# Reading a minibinder's interface with a carrier domain-containing protein

The starting design was a 66-residue minibinder that laid two helices against a largely helical site on its target, a carrier domain-containing protein.

Target sequence, possibly a single domain of that protein: MYLAKVKEIAANILFLDSSDDIESDASFEEIGFSSIDFIDFCYEVKAQINPGIEPHDIWPFTKLLIDPQFCTEGCWTEVGKELVNEILGVDSSVEVNPKSLDKYWTPKFCAQRIEAVLNA

Starting binder sequence: MRRRRSRRALRRQIARAGEVAKRAFDYYARQFFDDGDEDRIRAIREYIEEEFEKRLRRILKKARRR

The two are predicted to dock like this:
């Protein structure tokens, strides 16, 4: 439901001529986003979609990576593994490397997060 | 004429980049304010400054093409 809007916002931030240039499954890093572009994106989500959405609702992993309850010494704890896989919507058998999270940060994932937050 | 539109657009993009950098710093650093972790706050500020420079270069490169 929000994928087209997400792609439009992303294209505007990157100064692209068309949101059609944004692949739904390509990571934002591959598309050209930096960390401040993510914050810019979240601000536009507030302005164009819903002001109650916070950056941690869309990308909740920043706090998980620094909280020893969920991540220590570059590895997920048991609780962290379960939570990460649940958030990403991947099978429990998938091992998600903390250092590889960027590949899951896609327009499709962000659109799914926005829908999940608004339907909760 | 086109240069006037380009200058106004450029000024808005630069001002926006500054605003975004401030918001990014507030977002990434706020979790360390209460702990007083000056080293992490400084590292985050330096990181945000580098990201701002990257965005500014993107803006300026685009302006030259137009």
């Amino acid at each position: 439901m929000y994928l087209a809007k997400v792609k439009e916002i992303a294209a505007n931030i990157l100064f692209l001529d068309s949101s059609d240039d944004i692949e739904s499954d390509a990571s934002f890093e591959e598309i050209g986003f930096s960390s401040i572009d993510f914050i810019d994106f979240c601000y536009e989500v507030k302005a164009q979609i819903n002001p109650g959405i916070e950056p941690h609702d869309i990308w909740p992993f920043t706090k998980l990576l620094i909280d020893p309850q969920f991540c220590t010494e570059g590895c997920w704890t048991e609780v962290g593994k379960e939570l990460v896989n649940e958030i990403l919507g991947v099978d429990s058998s998938v091992e998600v490397n903390p250092k590889s999270l960027d590949k899951y940060w896609t327009p499709k994932f962000c659109a799914q997060r926005i829908e999940a937050v608004l339907n909760a | 004429m086109r240069r006037r539109r380009s200058r106004r657009a450029l000024r808005r993009q630069i001002a926006r980049a500054g605003e975004v950098a401030k918001r990014a710093f507030d977002y990434y650093a706020r979790q360390f304010f209460d702990d007083g972790d000056e080293d992490r706050i400084r590292a985050i500020r330096e990181y945000i400054e580098e990201e701002f420079e990257k965005r500014l270069r993107r803006i300026l490169k685009k302006a030259r093409r137009r």

On the binder's first helix, Val20, Ala24, Tyr27 and Tyr28 covered a hydrophobic patch formed by target Ile36 and Ile39. Binder Arg16 made salt bridges to target Asp40 and Glu44, and binder Arg23 met target Tyr43. On the second helix, Tyr47, Ile48 and Glu51 gathered around target Ser35 and Ile36. Binder Arg55 and Arg58 paired with target aspartates, while binder Gln13, Ile59 and Lys62 surrounded Phe15 in a target loop.

All structures and outcomes here were computed, and none was measured in the laboratory. Each step altered the best design so far, called the incumbent, and was judged against it.

## Step 1. Binder position 62

With leucine in place of Lys62, predicted affinity was neither gained nor lost. Near the end of the second helix, the lysine had rested against target Phe15 and hydrogen-bonded to its backbone. Leucine kept the contact without the bond, and binder Arg55 lost its packing against target Ile36. A more hydrophobic neighbour for Phe15 may have roughly offset those losses. The starting design remained the incumbent.

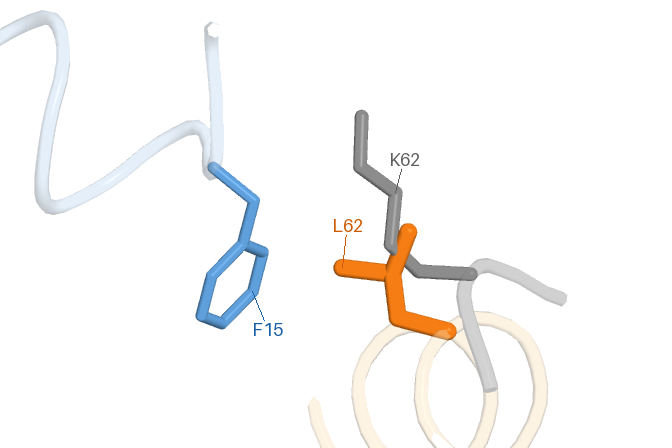
Leucine in place of binder Lys62 beside target Phe15, with the old side chain gray, the new one orange and target residues blue. Throughout, dashed lines are the polar contacts of just the one model drawn; some don't hold up in repeat predictions, and the text doesn't count them.

## Step 2. Binder position 23

Lysine in place of Arg23: no real change in predicted binding. The arginine, on the first helix, had lain against target Tyr43 and formed a hydrogen bond with it. Lysine preserved the positive charge, but it could not be placed reliably, so whether it preserved the contact was unclear. The substitution was not kept.

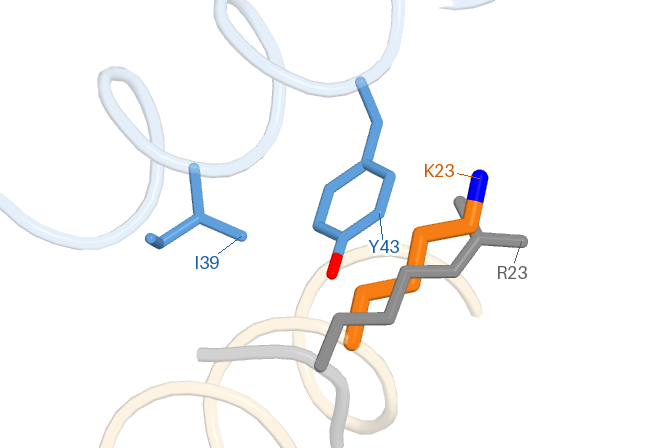
Lysine in place of binder Arg23, with target Ile39 and Tyr43.

## Step 3. Binder position 24

Glutamate in place of Ala24 amounted to a downgrade in modelled binding. The alanine's methyl group had sat against target Ile36 and Ile39, where the first helix crossed the hydrophobic patch. No dependable arrangement emerged for the glutamate. A longer, charged side chain probably fitted poorly there, since burying a carboxylate without a partner is costly. Ala24 stayed.

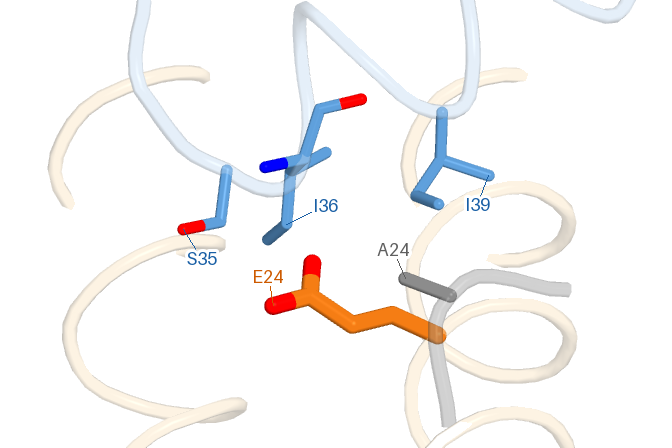
Glutamate in place of binder Ala24, with target Ser35, Ile36 and Ile39.

## Step 4. Binder position 62

The mutant with tryptophan in place of Lys62 looked like a large improvement in predicted binding. Like the earlier leucine, tryptophan contacted target Phe15 and gave up the lysine's backbone hydrogen bond. Elsewhere, binder Arg58 gained a hydrogen bond to the backbone of target Ile13 and a contact with target Leu14, and binder Arg16 settled against target Glu44.

Because leucine had made no difference, hydrophobicity alone seemed an insufficient explanation. The broad indole ring may have suited the phenylalanine better and helped seat this end of the helix. This design became the incumbent.

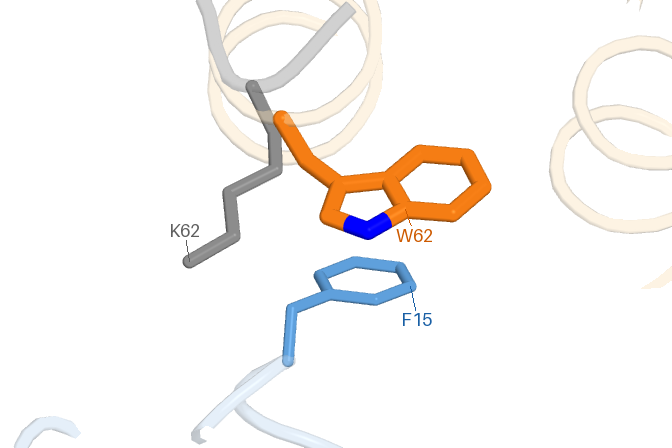
Tryptophan in place of binder Lys62, with target Phe15.

## Step 5. Binder positions 20, 21 and 47

With tyrosine in place of Val20, methionine in place of Ala21 and leucine in place of Tyr47, the complex was predicted to form far less readily. Val20 had contacted target Ile36 and Asp40, Ala21 had only grazed Ile36, and Tyr47 had hydrogen-bonded to target Ser35. None of the replacements could be located with confidence. Two larger side chains may have crowded Ile36, although the loss could not be assigned to any single substitution. All three were discarded.

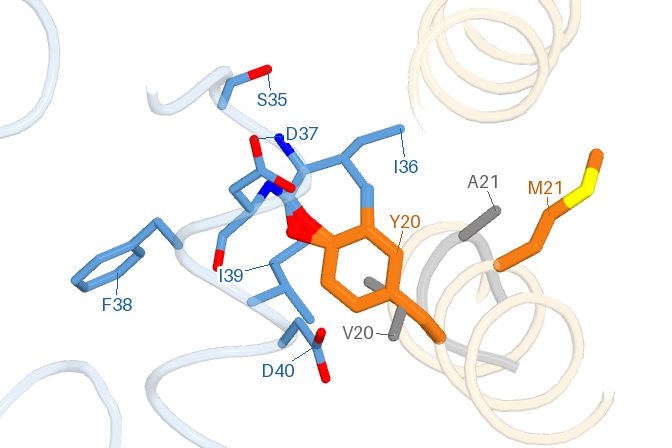
Tyrosine in place of binder Val20 and methionine in place of binder Ala21, with target Ser35 through Asp40.

## Step 6. Binder positions 27, 28 and 59

Aspartate in place of Tyr27, methionine in place of Tyr28 and glutamine in place of Ile59 were together a large loss for predicted binding. Tyr27 had touched target Ile39 and Pro55, Tyr28 had touched target Ser35 and Ile39, and Ile59 had leaned on target Phe15. The new geometry was uncertain. Removing two aromatic rings and introducing polar groups opposite nonpolar surfaces plausibly weakened the packing, but the individual effects were not separated. The incumbent stood.

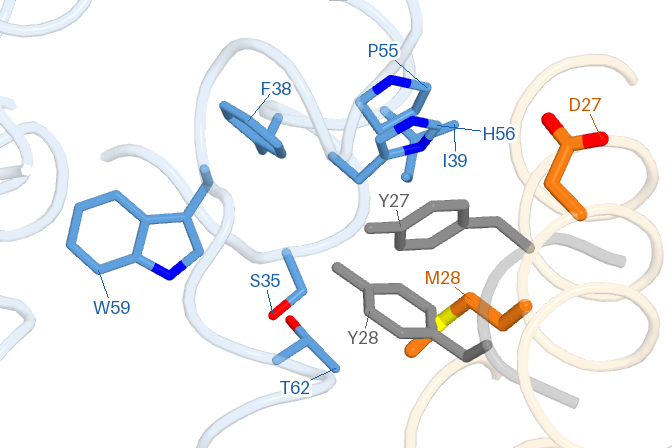
Aspartate in place of binder Tyr27 and methionine in place of binder Tyr28, with target residues including Ser35, Ile39 and Pro55.

## Step 7. Binder position 20

As a result of placing leucine where Val20 had been, predicted affinity fell. Leucine retained the valine's contacts with target Ile36 and Asp40 and also reached target Ile39. However, binder Ala24 lost its own contact with Ile39, and binder Arg16 no longer nestled against target Glu44. The longer side chain may have propped the first helix away from the surface, gaining a contact at its neighbours' expense. Val20 was retained.

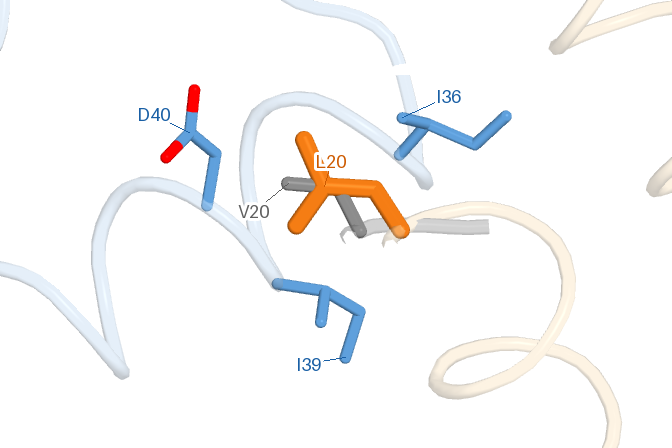
Leucine in place of binder Val20, with target Ile36, Ile39 and Asp40.

## Step 8. Binder position 23

Phenylalanine in place of Arg23: a far worse binder in the prediction. In the incumbent, arginine had simply rested against target Tyr43, whereas the ring touched target Ile39, Cys42, Tyr43, Lys46 and Pro55. Binder Val20 also reached Tyr43, and binder Tyr27 and Arg55 gained hydrogen bonds to the target backbone.

Against those gains, binder Tyr27, Tyr28 and Arg58 lost their packing with target Ile39, Ser35 and Leu14, respectively. That rearrangement, or the removal of a positive charge near an acidic surface, may have been costly, but the contacts did not clearly explain so large a drop. The substitution was rejected.

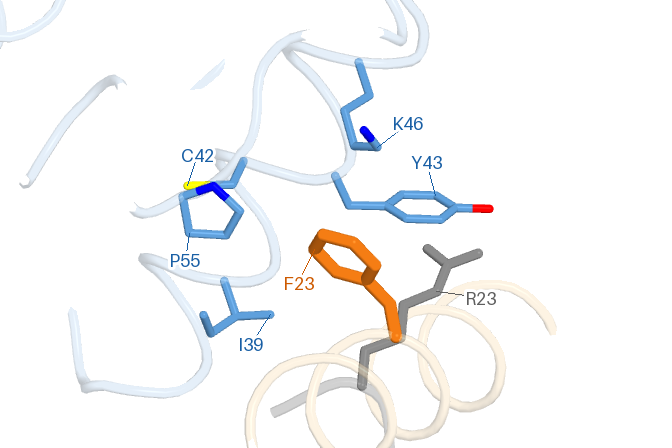
Phenylalanine in place of binder Arg23, with target Ile39, Cys42, Tyr43, Lys46 and Pro55.

## Step 9. Binder position 52

Leucine in place of Phe52 could be thought of as neutral for computed binding. Both side chains, on the second helix, only brushed target Ile36. Exchanging one hydrophobic residue for another apparently mattered little at such a marginal contact. The incumbent kept Phe52.

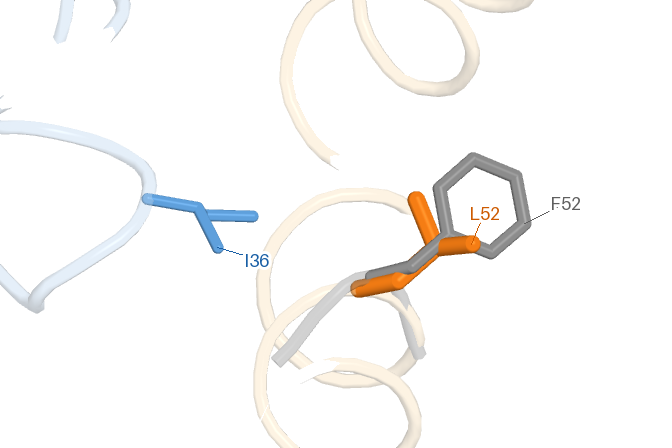
Leucine in place of binder Phe52, with target Ile36.

## Step 10. Binder position 47

The mutant with methionine in place of Tyr47 looked like an improvement in predicted binding. Tyrosine had pressed against target Ser35 and hydrogen-bonded to it, while methionine scarcely reached it. The new contacts appeared a helical turn away, where binder Glu51 gave up a hydrogen bond to target Ser34 but gained contact with Ser35 and a hydrogen bond to the backbone of target Ile36. The slimmer, flexible methionine may have allowed its neighbour a better fit. This design became the incumbent.

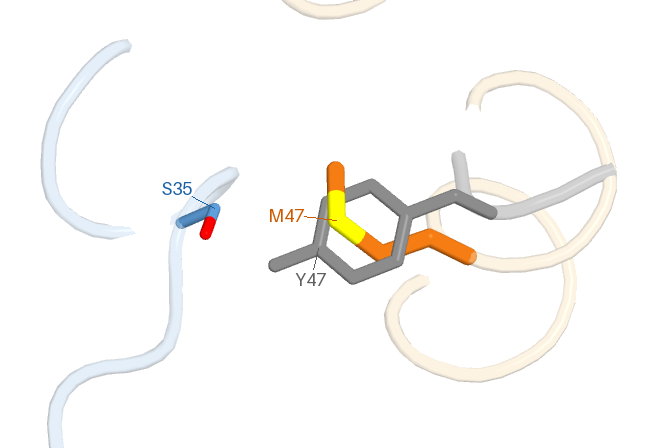
Methionine in place of binder Tyr47, with target Ser35.

## Step 11. Binder position 52

When leucine was tried in place of Phe52 again, now alongside Met47, the complex was expected to form about as readily as the incumbent's. Either residue still made only glancing contact with target Ile36, so the change at position 47 seemed to have given this position no new role. Leucine was not carried forward.

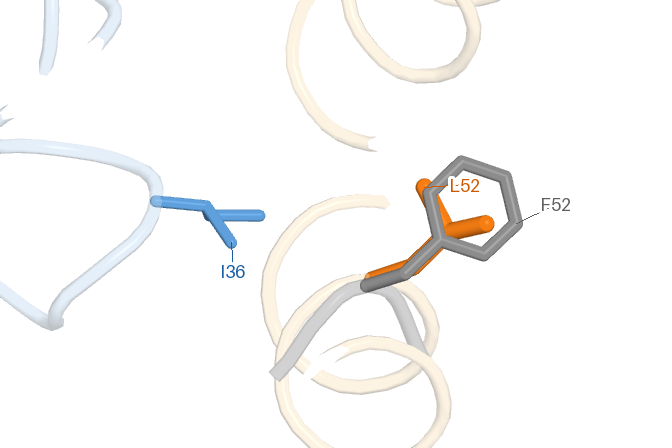
Leucine in place of binder Phe52, shown beside target Ile36.

## Step 12. Binder position 16

Histidine in place of Arg16 was binding-neutral in the prediction. Arginine had formed salt bridges from the first helix to target Asp40 and Glu44. Histidine, shorter and usually uncharged, instead lay against Asp40 and hydrogen-bonded to it. That interaction may have compensated, or the original salt bridges may have contributed little. Arg16 remained.

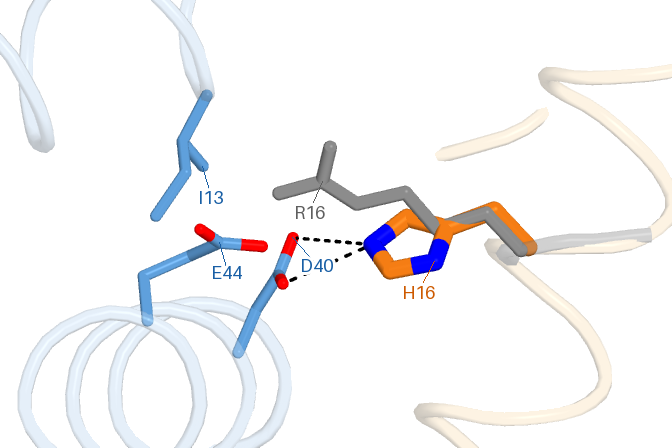
Histidine in place of binder Arg16, with target Ile13, Asp40 and Glu44.

## Step 13. Binder position 55

With glutamine in place of Arg55, much of the predicted affinity was lost. From the second helix, arginine had lain against target Ile36 and formed salt bridges with target Asp37 and Asp40. Glutamine had no trustworthy modelled position, and it probably lacked both the reach and the charge for that job. The contrast with Arg16 suggested that similar-looking salt bridges could differ greatly in value. The incumbent kept Arg55.

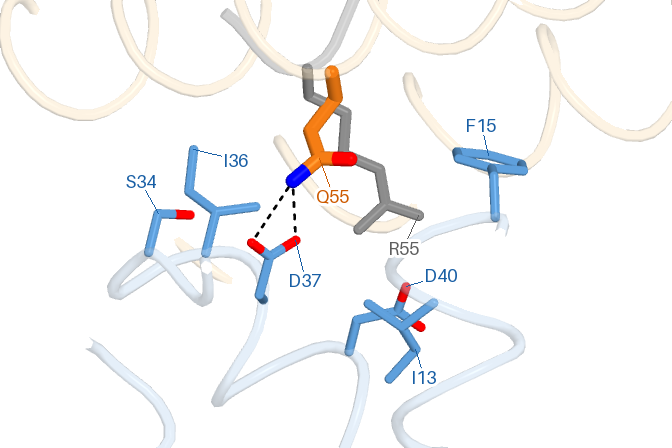
Glutamine in place of binder Arg55, with target residues including Ile36, Asp37 and Asp40.

## Step 14. Binder positions 23, 34 and 52

Lysine in place of Arg23, alanine in place of Asp34 and leucine in place of Phe52: essentially unchanged predicted binding. Lysine maintained the contact with target Tyr43, binder position 34 had no persistent target partner before or after, and position 52 still just skimmed target Ile36. Binder Gln31 newly touched target Lys63, and binder Phe32 met target Thr62 and Ile66, yet the wider footprint brought no evident benefit. None of the three substitutions was adopted.

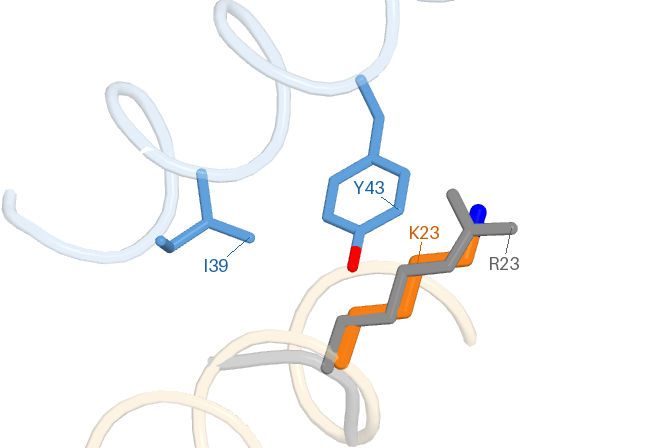
Lysine in place of binder Arg23, shown beside target Ile39 and Tyr43.

## Step 15. Binder position 66

Lysine in place of Arg66 counted as a neutral substitution for modelled binding. The arginine, the binder's last residue, had formed a salt bridge with target Asp17, whereas lysine found no steady partner. Chain ends are often mobile and well solvated, which could explain why the bridge was dispensable. The incumbent was unchanged.

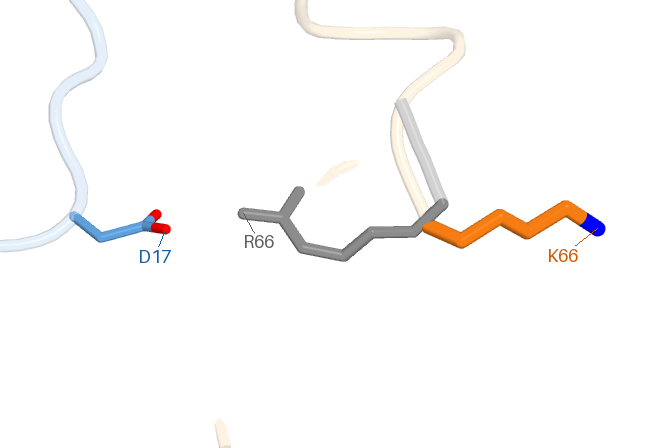
Lysine in place of binder Arg66, with target Asp17.

## Step 16. Binder positions 48, 51 and 66

The mutant with valine in place of Ile48, aspartate in place of Glu51 and glutamine in place of Arg66 looked like an improvement in predicted binding. Valine preserved the contact with target Ile36. Aspartate still touched target Ser34 and Ile36 and hydrogen-bonded to the backbone of target Ser35, but it lost the glutamate's packing against Ser35 and its bond to the Ile36 backbone. Glutamine gave up the salt bridge to target Asp17, while binder Met47 now settled against Ser35.

Shorter side chains at 48 and 51 may have let the second helix sit more snugly, although no substitution in this set was tested alone. All three were carried forward.

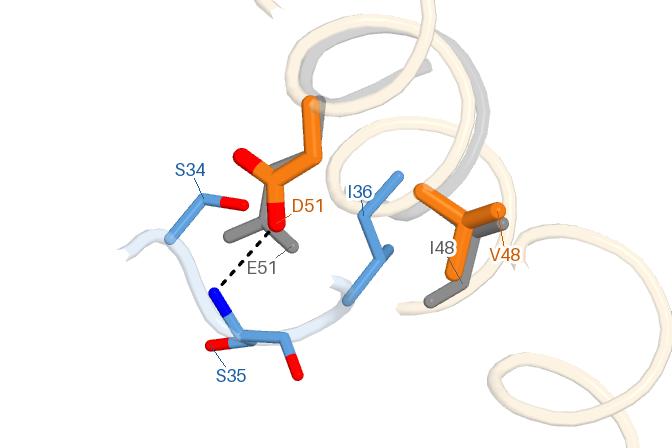
Aspartate in place of binder Glu51 and valine in place of binder Ile48, with target Ser34, Ser35 and Ile36.

## The resulting design and what the target favored

The best design was the incumbent after step 16, carrying Met47, Val48, Asp51, Trp62 and Gln66. It was predicted to bind far better than the starting design, and its interface was modelled with confidence.

Final binder sequence: MRRRRSRRALRRQIARAGEVAKRAFDYYARQFFDDGDEDRIRAIREMVEEDFEKRLRRILKWARRQ

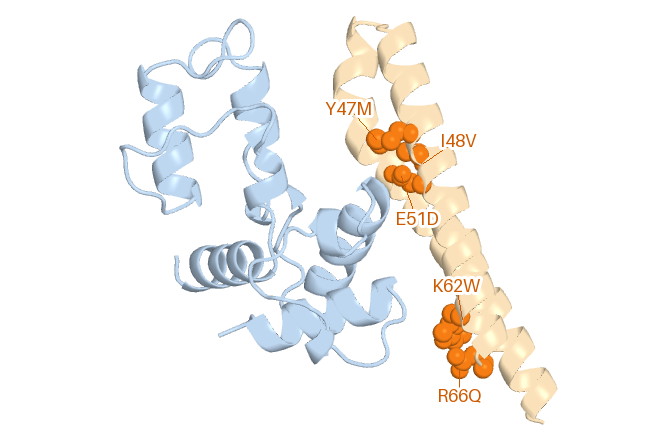
The whole final complex, with the target pale blue, the binder pale orange and the side chains that differ from the start as orange spheres.

The predictions most clearly favored a large aromatic residue, tryptophan, at binder position 62 against target Phe15, and arginine at 55 spanning target Asp37 and Asp40. Over target Ile36 and Ile39, they favored small nonpolar residues, valine at 20 and alanine at 24. Beside target Ser34 through Ile36, they preferred methionine to tyrosine at 47 and, on evidence from a combined change, shorter side chains at 48 and 51. Binder Tyr27, Tyr28 and Ile59 also appeared worth preserving, though they were only tested together.

The changes to avoid, by these predictions, were extra bulk at binder position 20, glutamate at 24, phenylalanine at 23, where either basic residue served, and loss of the arginine at 55. Positions 16, 34, 52 and 66 tolerated the replacements tried. Extra contacts alone were a poor guide, and the favored side chains seemed to be those that fitted their own site while leaving their neighbours well seated.